The target is CoA pyrophosphatase, possibly a single domain of it: MDFDRVGAHDPVMVTGEKREAAIVIPVLSREGGEAILFTKRADHLSEHPGQMAFPGGGREPGDADLLATALREANEEIGLDPTAVHVVGRLDDIRTITGYSVRPFVGRIPDREYRPDDAEVAEIVTLPVAALTDLDNYESERRNHPHYGEVRLHFFYVDGYAVWGATAQMLVQLLELATDWEMPPEPDRYAGPGDDLPERVRDEGQ

The starting design is a 76-residue minibinder: SKIRQILMFPFAFDDIFGPELVDAAEEVFNKHGGFESEEAFDELKERIKEVVPDLDDDEARKLAQIVADISKEALQ

Backbone model:
């Protein structure tokens, strides 16, 4: 991965939201190349395992800045030592339907065992960048979102896991910045408002 | 559940609170059979305030209305 291109990125900022959140996209360096760390959410009241996400959460009064927010949440969720993170840059801010701005940081982390340290995290999953950049593992569809209008949904299927939603949106931006990967110019399909999500997303949790 | 499937896509673009909001909405829906009654809607609103910190009552009501509208349109 080309981390200098991530550091040189001039991120689009969200303004006008009074509530702030931050995440960190954790990147590990391994002999076979980089891998990206995800959390898989626990669901205490449902038979459906949670979505793949990056560590993060809402800013609290004790946080000096949004980077501190992201690192505090990562420490709480996966035991990541804030002092061991090398921040390489930021992606564009995201405005959420819940009235938050979300700031994604890209951080290089030590290649070691991380474990769930929060009841909300069921699993920690690392996926090779080489597999995420393989277009055989990718599909996309166009849909109309009630908040964002027309969007392109990205789906990454690696090692029996599915990465989609906002996590996949951030992943697409990272991969296009830091690798030679490019999103295909056309979606694989166009979906109507009532169409089901792909079976691999619906069945991941079963 | 069908309501979870309906809500997954709209809230998948909120990695911070989206999944918990879908869970809360599913629980309220399963308890009341929908969001149309005043009791169900008020419970949905209060659950949203628990999931998303620092929302005032008007903000939570607006978000609850979005959830209810999505549900109603998709289940019609």
């Amino acid at each position: 991965m080309d981390f200098d291109r991530v550091g040189a990125h001039d991120p689009v900022m969200v303004t006008g939201e009074k509530r702030e959140a931050a995440i960190v996209i954790p990147v590990l360096s391994r002999e076979g190349g980089e891998a990206i760390l995800f959390t898989k959410r626990a669901d205490h009241l449902s038979e459906h395992p949670g979505q793949m996400a990056f560590p993060g959460g809402g800013r609290e009064p004790g946080d000096a800045d949004l980077l501190a927010t992201a690192l505090r949440e990562a420490n709480e969720e996966i035991g990541l030592d804030p002092t061991a993170v090398h921040v390489v840059g930021r992606l564009d801010d995201i405005r959420t339907i819940t009235g938050y701005s979300v700031r994604p940081f890209v951080g290089r982390i030590p290649d070691r065992e991380y474990r769930p340290d929060d009841a909300e995290v069921a699993e920690i999953v690392t996926l090779p960048v080489a597999a995420l950049t393989d277009l055989d593992n990718y599909e996309s569809e166009r849909r109309n979102h009630p908040h964002y209008g027309e969007v392109r949904l990205h789906f990454f299927y690696v090692d029996g896991y599915a990465v989609w939603g906002a996590t996949a949106q951030m992943l697409v931006q990272l991969l296009e910045l830091a690798t030679d990967w490019e999103m295909p110019p056309e979606p694989d399909r166009y979906a109507g408002p009532g169409d089901d999500l792909p079976e691999r997303v619906r069945d991941e949790g079963q | 559940s069908k309501i979870r499937q309906i809500l997954m896509f709209p809230f998948a673009f909120d990695d911070i609170f989206g999944p918990e909001l879908v869970d809360a909405a599913e629980e309220v829906f399963n308890k009341h059979g929908g969001f149309e009654s005043e009791e169900a809607f008020d419970e949905l609103k209060e659950r949203i305030k628990e999931v998303v910190p620092d929302l005032d009552d008007d903000e939570a009501r607006k978000l609850a209305q979005i959830v209810a509208d999505i549900s109603k349109e998709a289940l019609q």

The binder's first helix lies against the target's Arg143 to Pro146 stretch and Trp164. The loop after that helix reaches target Ala21, Thr96 and Ala166, while acidic binder residues further along meet target Lys18 and Arg19. All structures and outcomes here are predictions, with no binding measurements behind them. Each candidate is made from and compared with the template, the best design so far.

The first candidate is Ala12→Arg/Pro53→Val. Binder Ala12 rests on target Trp164 and shares a backbone hydrogen bond with Ala166; binder Pro53 only grazes target Arg19 and Tyr100. The pair comes out behind in the prediction. The arginine bonds to target Gln51 but loses the backbone bond, a plausible cost, while the valine remains as peripheral as the proline.

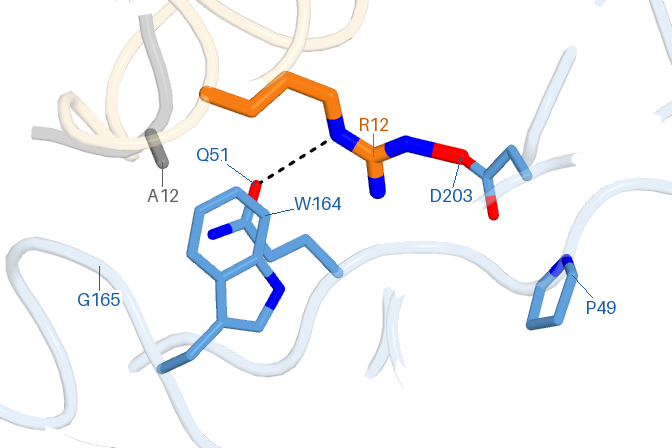
Ala12→Arg near target Gln51 and Trp164, with the old side chain gray, the new one orange and target residues blue. Each close-up shows one of several predicted models, with close polar atoms joined by dashes; the text follows the consensus of the predictions, so the two can differ.

Phe9→Glu/Glu59→Gln replaces a first-helix ring lying against target Arg143, Asn144, His145, Val151 and Leu153, and a fourth-helix carboxylate paired with target Lys18 and Arg19. This candidate falls far behind. The new glutamate pairs with target Arg143 but gives up most of the ring's packing, and the glutamine forms no salt bridge. Either loss could be responsible.

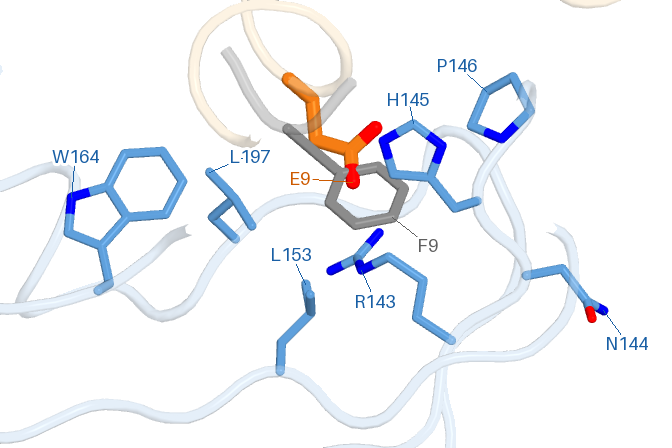
Phe9→Glu among target Arg143, His145, Leu153 and Leu197.

Asp54→Glu lengthens a loop residue whose backbone hydrogen-bonds to target Arg19. The prediction puts it level with the template, which stays. Glutamate keeps that bond, leans on Arg19 and bonds to target Tyr100, but the added contacts bring no evident benefit.

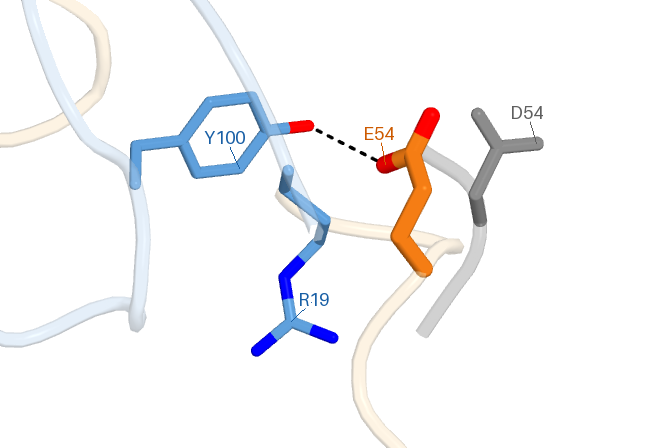
Asp54→Glu beside target Arg19 and Tyr100.

In Leu21→Gln/Glu59→Asp, the original leucine just brushes target Thr98, and the glutamate bridges to target Lys18 and Arg19. The result lands far behind the template. The glutamine finds no steady partner, and the shorter aspartate reaches only Arg19. Reach may matter as well as charge at position 59, though losing the leucine could also unsettle the binder's second helix.

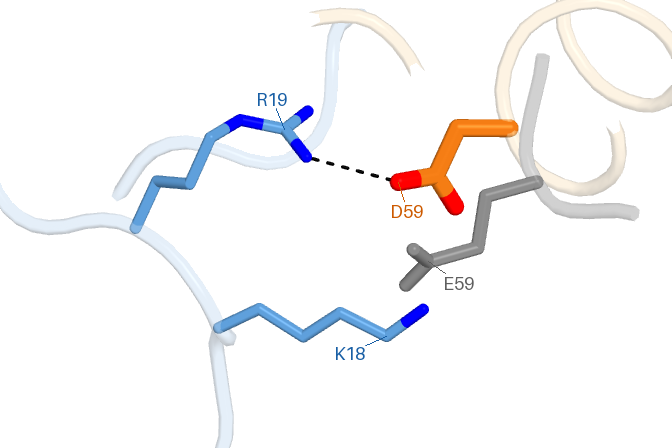
Glu59→Asp with target Lys18 and Arg19.

Phe9→Tyr adds a hydroxyl to the ring lying along target Arg143 to His145. It comes out about even and is not kept. Tyrosine preserves most of the packing and hydrogen-bonds to the backbone of target Asn144 and His145, perhaps only repaying the cost of taking its hydroxyl out of water.

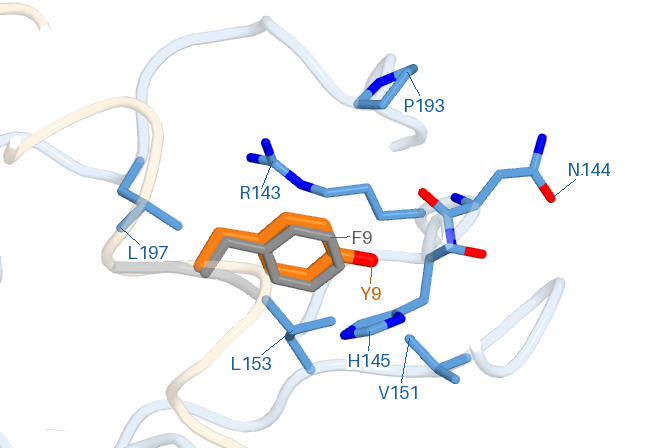
Phe9→Tyr against target Arg143, Asn144 and His145.

Phe9→Gln/Ala12→Met changes that same ring along with the alanine on target Trp164. The prediction shows little difference, so the template stands. Glutamine retains contact with target Arg143, while methionine keeps the Ala166 backbone bond and reaches target His145 and Leu153. It may compensate by covering surface the ring has vacated.

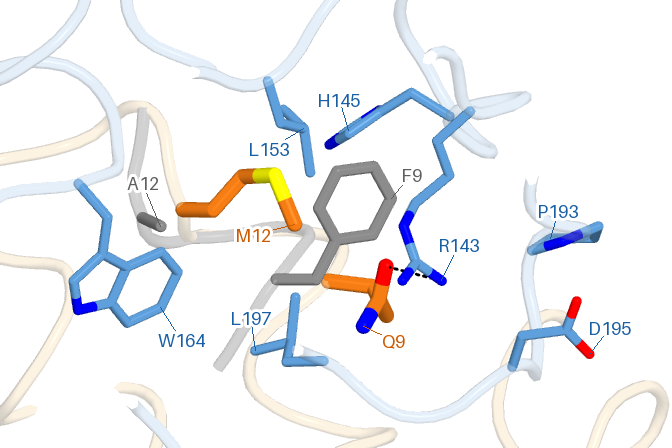
Phe9→Gln/Ala12→Met near target Arg143, His145, Leu153 and Trp164.

Asp15→Pro/Glu20→Lys alters a loop aspartate touching target Ala166 and a second-helix glutamate at the fringe of target Arg41. This candidate comes out ahead in the prediction and becomes the template. Proline nestles against target Val102 and Ala166, and lysine forms a salt bridge with target Glu120. A nonpolar ring probably suits that patch better than a carboxylate, but the two contributions cannot be separated.

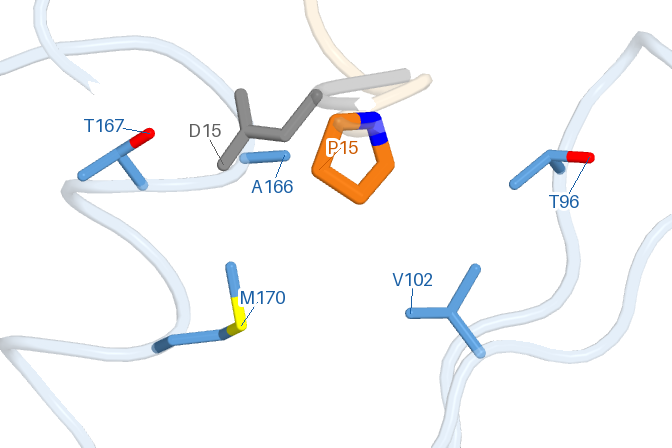
Asp15→Pro beside target Val102, Ala166 and Met170.

Next is Ile16→Val/Asp54→Tyr. The loop isoleucine sits against target Ala21, Gly57 and Val102, and the aspartate's backbone bonds to target Arg19. The pair finishes behind. Although tyrosine lies against target Arg19 and Tyr100, valine scarcely reaches Ala21, suggesting that it leaves a nonpolar hollow underfilled.

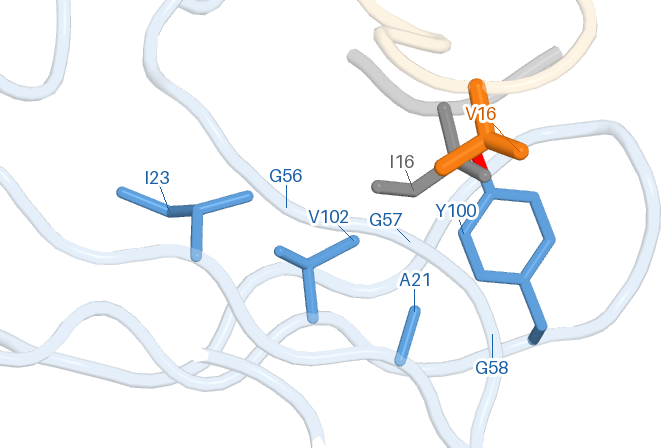
Ile16→Val with target Ala21, Gly57 and Val102.

Ala12→Leu/Ile16→Glu replaces the alanine on target Trp164 and the same isoleucine. The prediction places it behind the template. Leucine keeps alanine's contacts and adds target Leu153, whereas glutamate touches only target Gly57. A charge in nonpolar surroundings is a likely penalty, although neither mutation is tested alone.

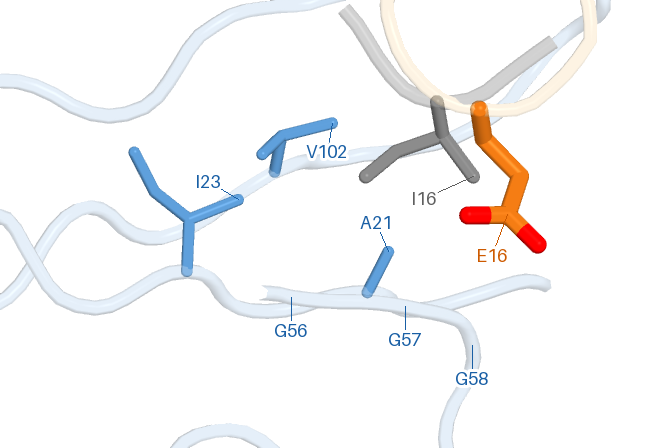
Ile16→Glu near target Ala21, Ile23, Gly57 and Val102.

Phe17→Tyr modifies a second-helix ring resting on target Tyr100. Candidate and template come out roughly tied, and phenylalanine stays. The new ring holds that contact and adds a hydrogen bond to Tyr100, which may be worth little more than a bond to water.

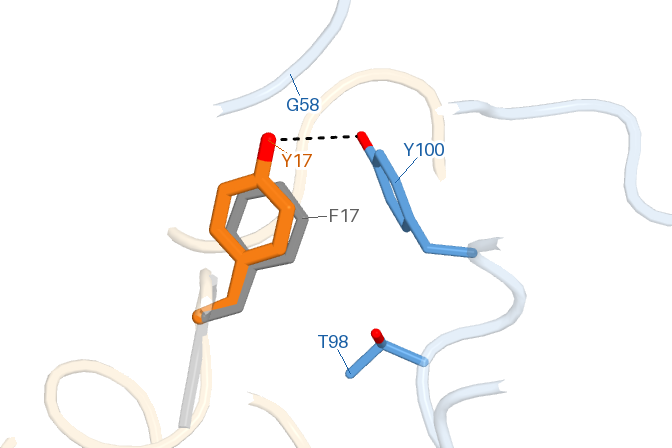
Phe17→Tyr beside target Thr98 and Tyr100.

Phe9→Val/Pro15→Trp shrinks the ring along target Arg143 to His145 and enlarges the residue on target Val102 and Ala166. It comes out behind. Valine loses target Asn144 and Val151, tryptophan settles against target Ile23 and Ala53, and the binder shifts on the target. The bulky indole may force that movement, with thinner packing at position 9 possibly contributing.

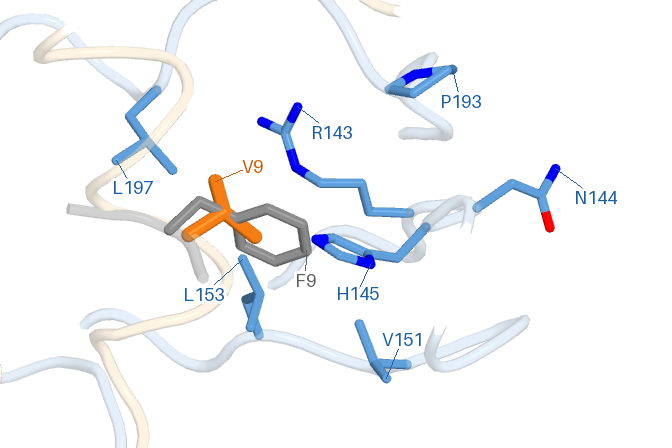
Phe9→Val among target Arg143, His145, Leu153 and Leu197.

Phe13→Leu/Asp54→Glu changes a loop ring contacting target His145, Tyr148, Val151, Leu153 and Gln169, plus the aspartate by target Arg19. The prediction puts this pair ahead, and both mutations carry forward. Leucine fits against target Tyr148, Val151 and Gly165; glutamate engages target Arg19 and Tyr100. Asp54→Glu alone is neutral on the starting design, so a better leucine fit is plausible, but the template has since changed and the two may act together.

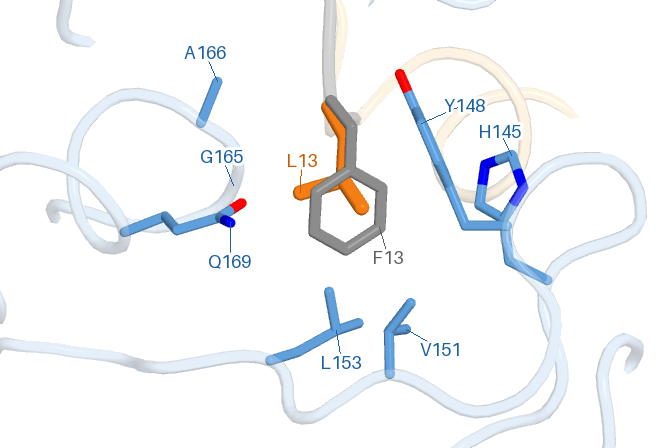
Phe13→Leu with target Tyr148, Val151 and Gly165.

Pro10→Ile replaces a first-helix residue whose backbone bonds to target His145. It moves ahead and becomes the template. Isoleucine keeps that bond, and new hydrogen bonds link binder Gln5 to target Leu197 and binder Phe9 to target His145. The residue's own contacts do not explain the gain; removing proline may let the helix settle better.

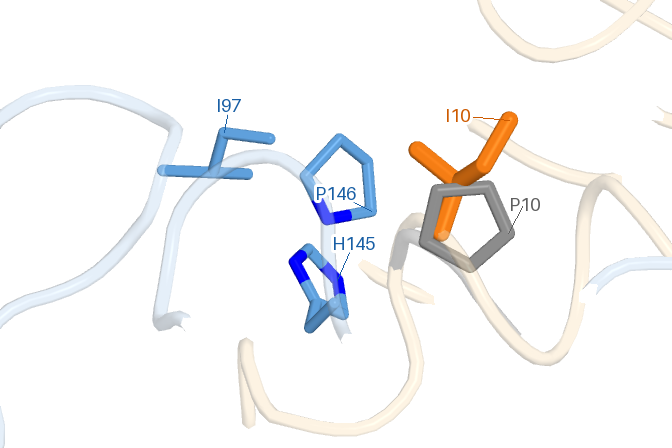
Pro10→Ile near target Ile97, His145 and Pro146.

Glu27→Asp shortens a second-helix residue with no lasting target contact. The prediction is essentially unchanged, and the template stays. Aspartate also finds no partner, which probably accounts for the tie.

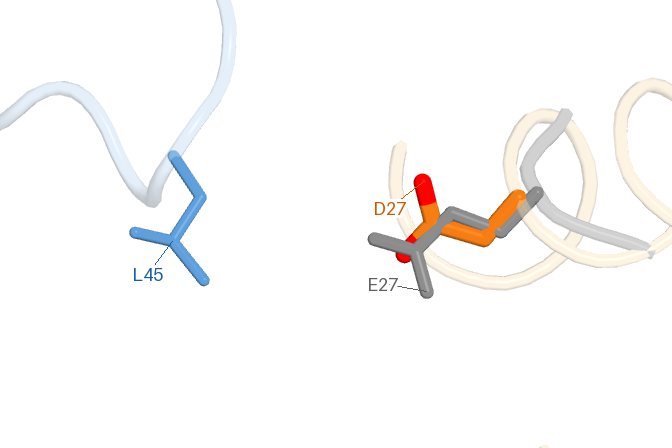
Glu27→Asp shown with target Leu45.

Ile70→Tyr changes a fourth-helix residue lying on target Pro146. The candidate comes out ahead and is kept. Tyrosine spans target Pro146 and Pro193, and binder Ile66 regains contact with Pro146. Aromatic rings often stack well against proline, a likely reason for the gain.

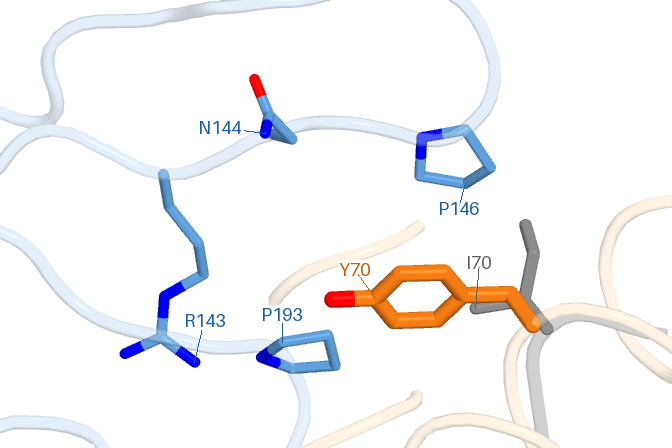
Ile70→Tyr beside target Pro146 and Pro193.

The best design overall carries Pro10→Ile/Phe13→Leu/Asp15→Pro/Glu20→Lys/Asp54→Glu/Ile70→Tyr. It comes out far ahead of the start in the prediction, with a confidently modelled interface.

Its sequence is: SKIRQILMFIFALDPIFGPKLVDAAEEVFNKHGGFESEEAFDELKERIKEVVPELDDDEARKLAQIVADYSKEALQ

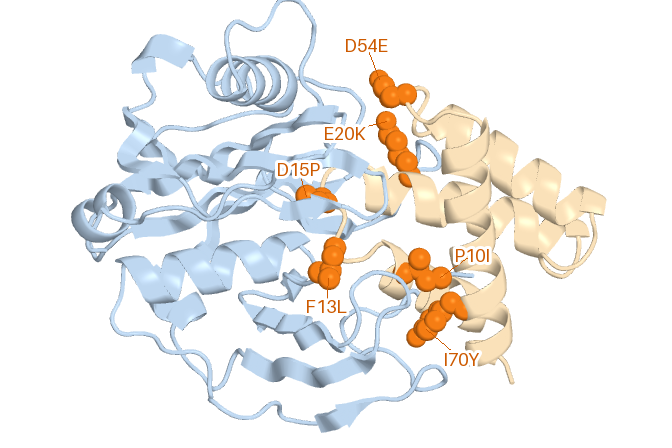
The final complex, with the target pale blue, the binder pale orange and side chains that differ from the start as orange spheres.

Against this target, the predictions favor a binder loop with well-fitted nonpolar side chains: Leu13 against target Tyr148 and Val151, Pro15 against target Val102 and Ala166, and Ile16 against target Ala21, with the backbone of position 12 bonded to target Ala166. In the binder's helices, they favor isoleucine over proline at 10 and a tyrosine at 70 that spans the target's prolines. Phenylalanine and tyrosine serve about equally at 9 and 17, and glutamine at 9 is tolerated alongside methionine at 12.

The favored charges are a glutamate at binder position 59, long enough to reach target Lys18 and Arg19, and a lysine at 20 facing target Glu120. The changes to avoid, all inferred from paired mutations, are shortening or neutralizing position 59, shrinking or charging 16, glutamate or valine at 9, arginine at 12 and tryptophan at 15. An extra hydrogen bond at 9, 17 or 54 does not by itself improve predicted binding.